The target is a helix-turn-helix domain-containing protein from Enterococcus cecorum: MDKKAIGERIRLIRLSKGMTLEEFGKLFNTSKGIISRWENGEGLPRPERLVRLSEISGKSVEYILYGK

The starting binder is a 125-residue nanobody (VHH): QVQLQESGGGLVQPGGSLRLSCAASGLFSSIKYAGWFRQAPGKEREFVAMISMRSGITDYADSVKGRFTISRDNGKNTVYLQMDSLKPEDTAVYYCAASTTPDGFNVNPGSSASWGQGTQVTVSS

The predicted pose of the binder on its target:
């Protein structure tokens, strides 16, 4: 599992929505610092947050994790 | 702020192809993320494709996946959108957007994303 690639896909999701780190964090009731850590590959979202990312983005959890 | 210049738009028949280019300029213009958005008459601007300039990782809207390919040339500070199998539904003004930081296109001071002026793509018989 490539944390840096996962982080980049999360960042691209946020950028595609035109959101700042702070705005995106509000969708998860979390801080911009936590979003930044995800995007930099410094920690993975927990399973419930991956489901939330999938719902928000319309991308599958498989895409977020593996680029498929 | 980075300056963006789009080119490559035009009129094409359904099933045809176009290649859009977006060149960035300025001393602070080393772009980190770039993408394409489009806006059809009466509709909101929508995401089309995006690329990380460093990693080459891409993302596409579902409506264009498999038909459009985004690519980059870091040496020219340029991104491209190859549009194949064009449909009338692809008719829109296409805008390039780029950011010199990972923070995004609408970030506050000094490092905000830039947008181009747009290039018209029309797919009609």
């Amino acid at each position: 599992m490539d944390k840096k690639a996962i982080g980049e896909r999360i960042r691209l999701i946020r950028l595609s929505k035109g959101m700042t780190l702070e705005e995106f964090g509000k969708l998860f009731n979390t801080s911009k610092g936590i979003i930044s850590r995800w995007e930099n590959g410094e920690g993975l979202p927990r399973p419930e947050r991956l489901v939330r990312l999938s719902e928000i983005s319309g991308k599958s959890v498989e895409y977020i994790l593996y680029g498929k | 702020q980075v300056q963006l210049q789009e080119s490559g738009g035009g009129l094409v028949q359904p099933g045809g192809s176009l290649r859009l280019s977006c060149a960035a300029s300025g001393l602070f213009s080393s772009i980190k993320y770039a993408g394409w958005f489009r806006q059809a008459p009466g509709k909101e601007r929508e995401f089309v494709a995006m690329i990380s300039m460093r990693s080459g990782i891409t993302d596409y809207a579902d409506s264009v996946k498999g038909r459009f390919t985004i690519s980059r040339d870091n040496g020219k500070n340029t991104v491209y959108l190859q549009m194949d199998s064009l449909k009338p539904e692809d008719t829109a003004v296409y805008y390039c957007a780029a950011s010199t930081t990972p923070d995004g296109f609408n970030v506050n001071p000094g490092s905000s994303a830039s947008w181009g002026q747009g290039t018209q793509v029309t797919v009609s018989s």

The site centres on a target helix bearing charged Glu8, Arg11 and Arg14 beside nonpolar Leu12 and Leu15. It extends to the target's Gly18 loop and to its Lys59 and Tyr63. Numbering is sequential along each chain and follows no antibody scheme.

All structures and binding effects here are computed, not observed. Each step mutates the parent, meaning the best design so far.

## Step 1

In CDR2, binder Asp59 touches target Leu12, forms a salt bridge with Lys59 and hydrogen-bonds to Tyr63. How would Asp59Tyr change engagement with the target?

Result: Predicted engagement weakens, and the parent stays. The tyrosine lies against target Leu12, Ile13, Ser16, Lys59 and Tyr63, but this wider contact apparently cannot replace the aspartate's polar bonds, even with binder Asp62 taking over the salt bridge.

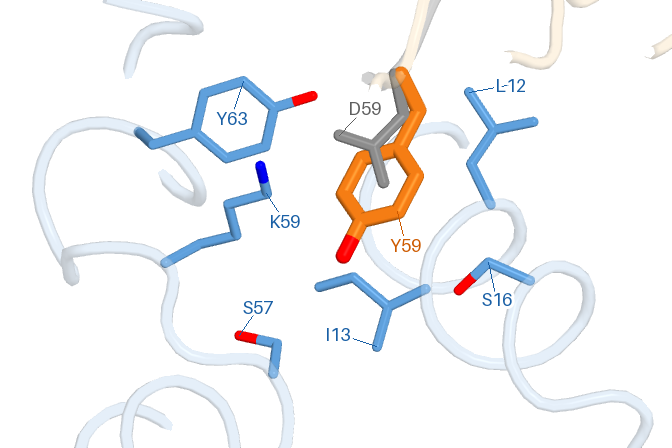
Asp59Tyr, with the old side chain gray, the new one orange, and target residues including Leu12, Lys59 and Tyr63 blue. Dashes in these pictures mark polar contacts in a single prediction; the description keeps to bonds found in a majority of the models.

## Step 2

In CDR3, binder Gly104 grazes target Arg14 and Leu15, while binder Phe105 rests on Leu15. Is Gly104Phe/Phe105Tyr expected to increase affinity?

Result: No; a decrease is expected, and the pair is dropped. Neither new ring keeps hold of the target, and binder Asp103 loses its backbone hydrogen bond to target Arg14. Either mutation may have displaced the loop.

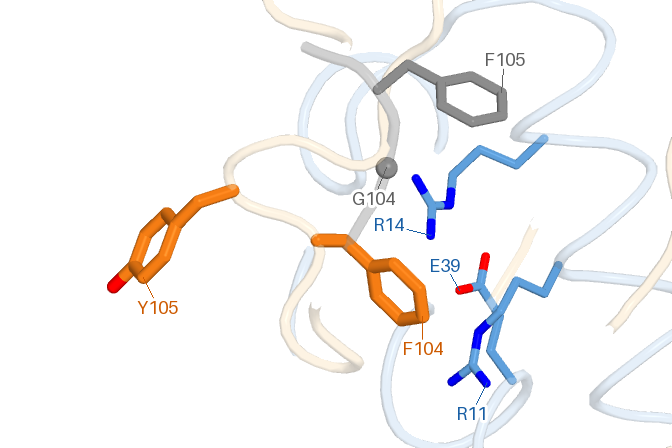
Gly104Phe/Phe105Tyr near target Arg11, Arg14 and Glu39, with the old binder overlaid on the new pose.

## Step 3

In CDR1, binder Tyr33 hydrogen-bonds to target Glu8 and Arg11 and lies against them, Leu12 and Leu15. Binder Asp59 meets target Leu12, Lys59 and Tyr63. Does Tyr33His/Asp59Asn raise, lower or preserve binding?

Result: It roughly preserves predicted binding, so the parent stays. His33 still bonds to target Glu8 and touches Arg11, Leu12 and Leu15. Asn59 touches target Leu12 and hydrogen-bonds to Lys59, while binder Ser55 loses its bond to Glu8. Similar shapes and polarity probably keep enough of the interface intact.

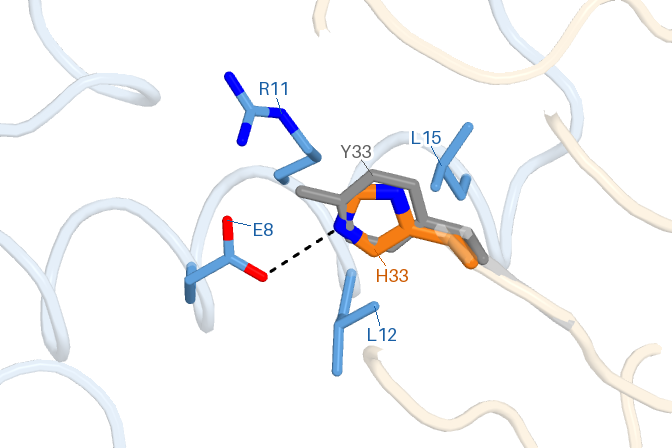
Tyr33His with target Glu8, Arg11, Leu12 and Leu15.

## Step 4

Binder Ile57, in CDR2, sits against target Ala5 and Glu8. Does binding rise after Ile57Asp?

Result: No, predicted binding falls sharply, and the mutation is discarded. No reliable bound arrangement emerges, so the new contacts are unknown. A carboxylate here would plausibly sacrifice nonpolar contact and repel Glu8.

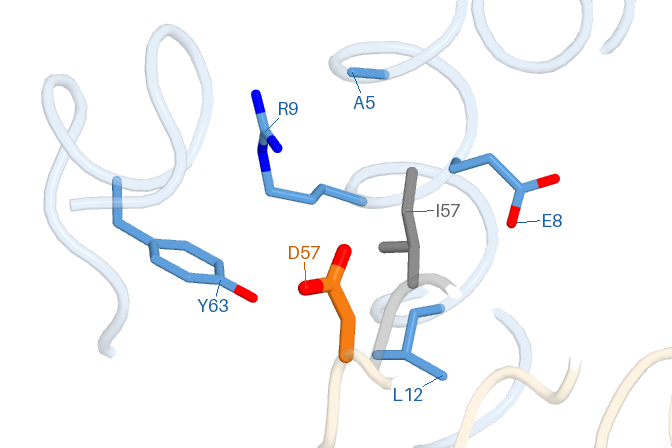
Ile57Asp with target Ala5, Glu8, Arg9, Leu12 and Tyr63.

## Step 5

Binder Ser52, in CDR2, hydrogen-bonds to target Glu8, and binder Gly104 skims target Arg14 and Leu15. How would Ser52Tyr/Gly104Asp change engagement?

Result: Modelled engagement weakens greatly, and neither mutation is kept. The binder cannot be placed with confidence. Tyrosine may be too large for the serine's niche beside Glu8, though the aspartate could also be responsible.

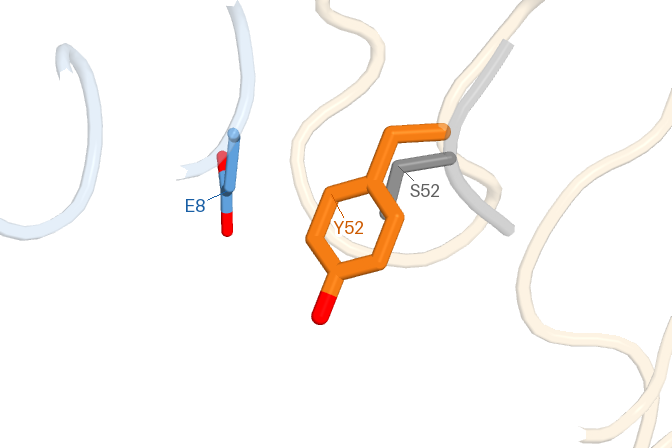
Ser52Tyr with target Glu8.

## Step 6

Binder Met50, in CDR2, covers target Leu12 and Leu15. Is Met50Leu expected to increase affinity?

Result: Yes, an increase is expected, and this design becomes the parent. Leu50 keeps those contacts and also reaches target Ser16. Its branched, less flexible side chain probably fits this nonpolar patch more snugly.

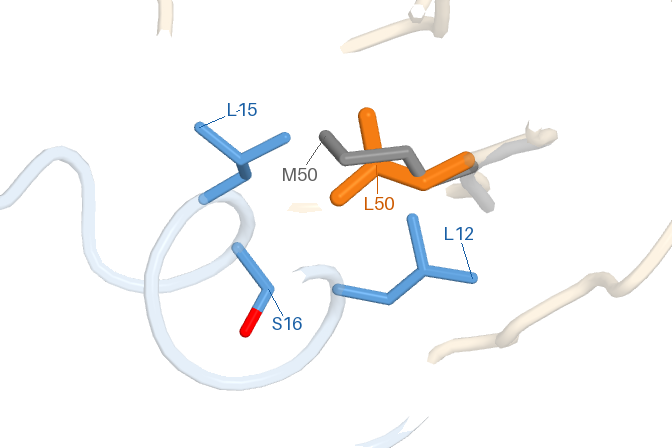
Met50Leu with target Leu12, Leu15 and Ser16.

## Step 7

Binder Asp103 makes a backbone hydrogen bond to target Arg14, and neighbouring Gly104 only brushes target Arg14 and Leu15. Indicate whether Asp103Tyr/Gly104Tyr raises, lowers or preserves binding.

Result: It raises predicted binding, and both mutations join the parent. Tyr103 keeps the backbone bond, and Tyr104 settles on target Gly18 and Thr20, although binder Tyr33 packs less closely against Glu8. Covering the target loop may explain the gain, but neither tyrosine can be credited alone.

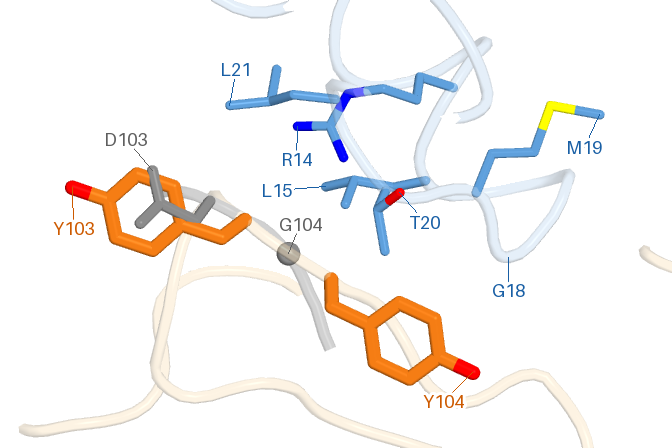
Asp103Tyr/Gly104Tyr with target residues including Arg14, Gly18, Thr20 and Leu21.

## Step 8

Binder Tyr33 bonds to target Glu8 and Arg11 and leans on Arg11, Leu12 and Leu15. Binder Ile51, in CDR2, hardly reaches Leu12. How would Tyr33Glu/Ile51Leu change engagement?

Result: Computed engagement weakens greatly, so the parent stands. Glu33 forms a salt bridge with target Arg11 but loses Glu8 and Leu12, and Leu51 makes no lasting contact. CDR2 contacts also shift, with binder Arg54 pairing with target Glu8 and binder Thr58 releasing target Tyr63. Trading a ring for a negative charge near Glu8 is a likely cause, though Leu51 may contribute.

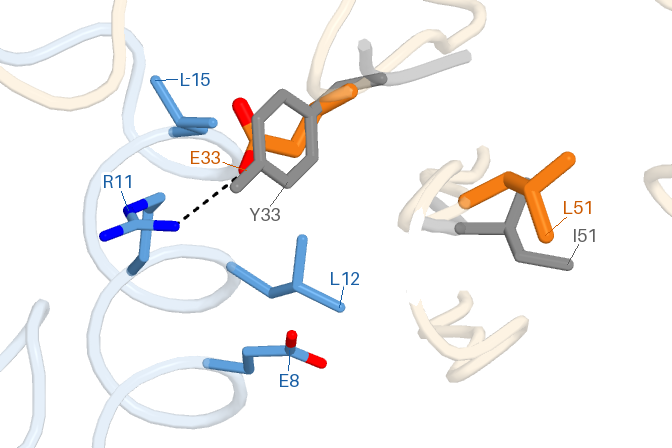
Tyr33Glu/Ile51Leu with target Glu8, Arg11, Leu12 and Leu15.

## Step 9

Binder Ser52 offers its hydroxyl to target Glu8. Is Ser52Arg expected to increase affinity?

Result: No; a large decrease is expected, and serine stays. The modelled complex is too uncertain to read contacts from. Although arginine complements glutamate's charge, this position seems to have room only for a small residue, which also fits step 5.

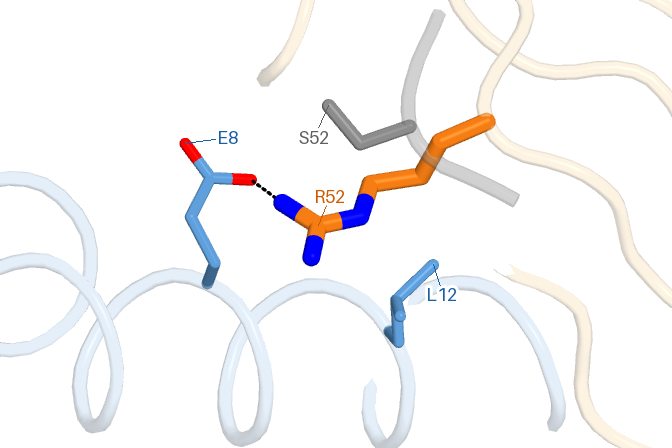
Ser52Arg with target Glu8 and Leu12.

## Step 10

Binder Ser55, in CDR2, hydrogen-bonds to target Glu8, and binder Tyr104 covers target Gly18 and Thr20. Does Ser55Arg/Tyr104Trp raise, lower or preserve binding?

Result: It lowers predicted binding sharply, and both mutations are dropped. Arg55 forms a salt bridge with target Asp2 and lies along Lys4 and Glu8, without the serine's hydrogen bond. Trp104 only grazes target Arg14, Leu15, Gly18 and Met19. The loss at either position could outweigh the new salt bridge.

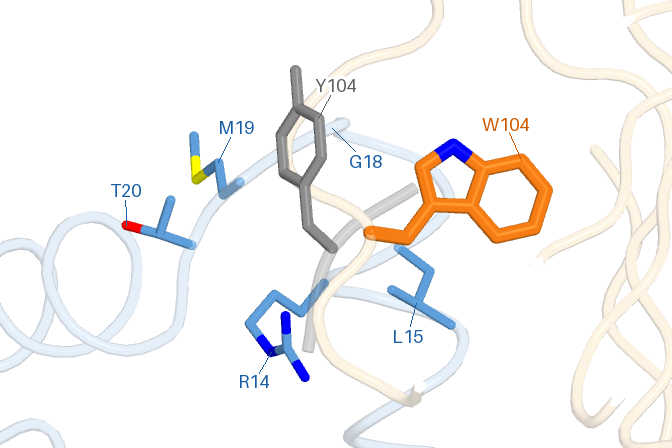
Tyr104Trp with target Arg14, Leu15, Gly18, Met19 and Thr20.

## Step 11

Binder Tyr33 still spans target Glu8, Arg11, Leu12 and Leu15. Determine whether binding rises after Tyr33Leu.

Result: No, predicted binding falls steeply, and tyrosine stays. There is no trustworthy complex to inspect. Together with steps 3 and 8, this suggests that the position needs a ring able to hydrogen-bond, which histidine supplies but leucine and glutamate do not.

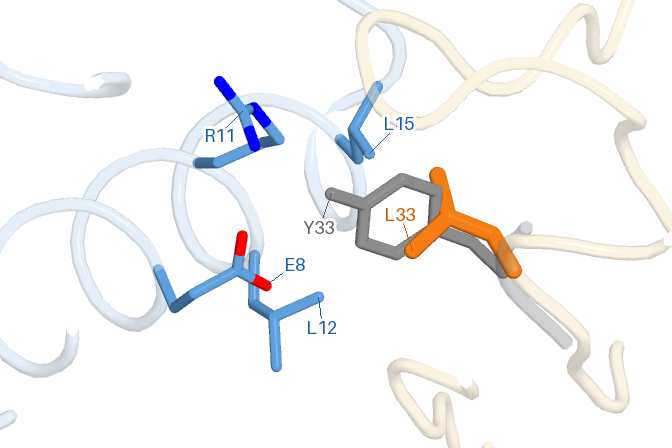
Tyr33Leu with target Glu8, Arg11, Leu12 and Leu15.

## Step 12

Binder Pro102, in CDR3, rests against target Arg11 and makes a backbone hydrogen bond to Arg14. How would Pro102Gln change engagement?

Result: Predicted engagement weakens, and proline is retained. Glutamine keeps the same contacts, but binder Tyr104 slips off target Gly18. Proline's restricted backbone may help hold CDR3 in shape.

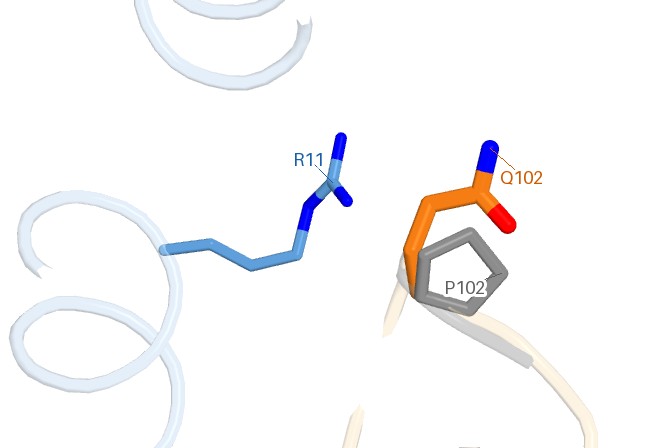
Pro102Gln with target Arg11.

## Step 13

Binder Ile57 contacts target Ala5 and Glu8. Is Ile57Val expected to increase affinity?

Result: No; little change is expected, and the parent stays. The shorter valine keeps Glu8 but no longer reaches Ala5. Given step 4, nonpolar character probably matters more here than exact length.

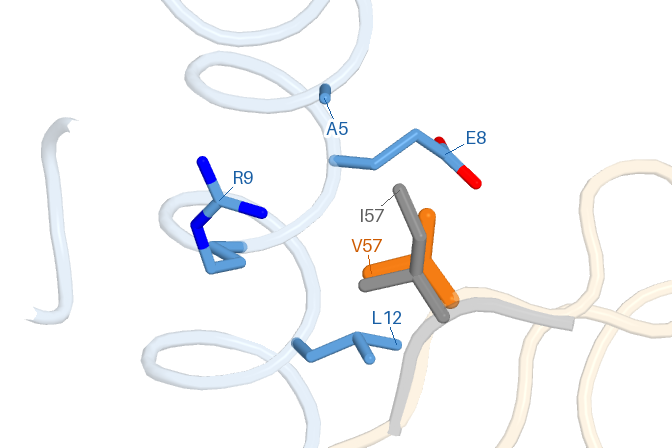
Ile57Val with target Ala5, Glu8, Arg9 and Leu12.

## Step 14

Binder Thr58, in CDR2, makes a backbone hydrogen bond to target Tyr63, and binder Val107, in CDR3, touches target Gly18. Indicate whether Thr58Tyr/Val107Thr raises, lowers or preserves binding.

Result: It lowers computed binding, so neither mutation is kept. Tyr58 retains the backbone bond, while Thr107 has no stable target contact. A more polar residue may sit poorly against Gly18, but an effect of Tyr58 cannot be excluded.

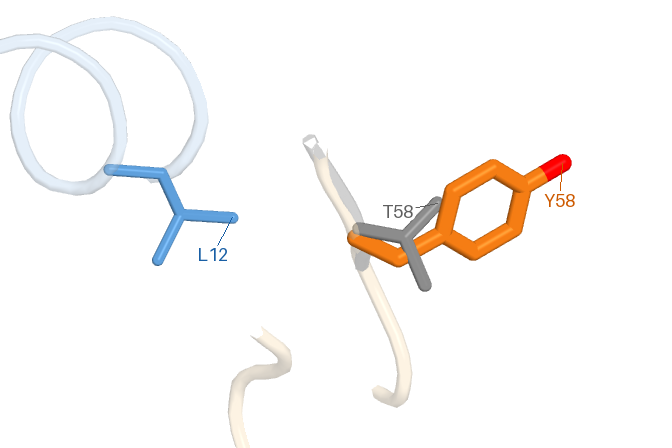
Thr58Tyr with target Leu12.

## Step 15

Binder Phe105 lies against target Leu15. Does binding rise after Phe105Leu?

Result: Yes, predicted binding rises, and this design becomes the parent. Leu105 still touches Leu15, and the binder's framework Phe37 regains a contact with target Ser16 seen in the starting design. A smaller nonpolar residue may let the surfaces settle together, though the contacts explain little.

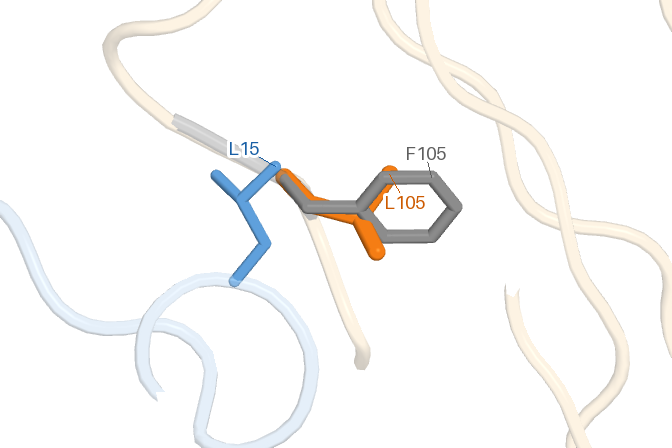
Phe105Leu with target Leu15.

## Step 16

Binder Tyr104 rests on target Gly18, and binder Leu105 on target Leu15. How would Tyr104Val/Leu105Arg change engagement?

Result: Modelled engagement weakens greatly, and the parent stays. Val104 only brushes target Arg14 and Leu15. Arg105 leaves Leu15, touching target Thr20 and making a backbone hydrogen bond to Arg14. Binder Tyr103 loses its own bond to Arg14, and binder Val107 leaves Gly18. The pair appears to disrupt the seating of CDR3.

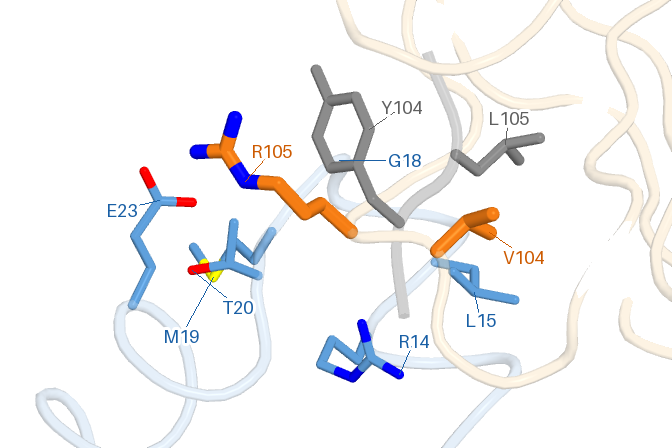
Tyr104Val/Leu105Arg with target residues including Arg14, Leu15, Gly18 and Thr20.

## The resulting design

The best design carries Met50Leu/Asp103Tyr/Gly104Tyr/Phe105Leu: QVQLQESGGGLVQPGGSLRLSCAASGLFSSIKYAGWFRQAPGKEREFVALISMRSGITDYADSVKGRFTISRDNGKNTVYLQMDSLKPEDTAVYYCAASTTPYYLNVNPGSSASWGQGTQVTVSS

It is predicted to bind far better than the starting nanobody, and its interface is modelled with confidence.

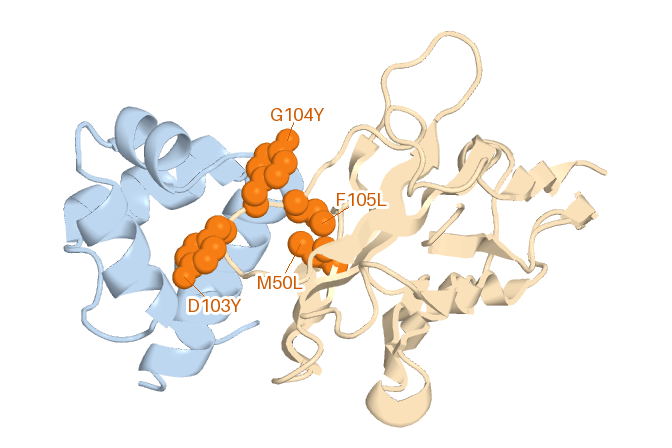
The final complex, with the target pale blue, the binder pale orange and the side chains changed from the start as orange spheres.

## What this target wants

Around target Glu8 and Arg11, the predictions favor neutral hydrogen bonders: a polar ring at binder position 33 and small serines at 52 and, less certainly, 55. Beside them, position 57 suits nonpolar isoleucine or valine. Binder position 59 suits a compact polar residue facing target Lys59 and Tyr63.

Over target Leu12, Leu15 and Ser16, they favor leucines at binder positions 50 and 105, supported by framework Phe37 and Phe47. In CDR3 they favor Pro102 and the Tyr103/Tyr104 pair. In the final model, Pro102 and Tyr103 make backbone bonds to target Arg14, Tyr103 also touches target Leu21, and binder Tyr104 and Val107 cover target Gly18.

The predictions argue against bulk at binder position 52, a negative charge at 57, tyrosine at 59, and losing the ring at 33 or the proline at 102. Arginine at 55 or 105 is also suspect, though each appears only alongside another mutation. A new salt bridge or a broader contact is unlikely to help if it costs the existing hydrogen bonds and close nonpolar fit.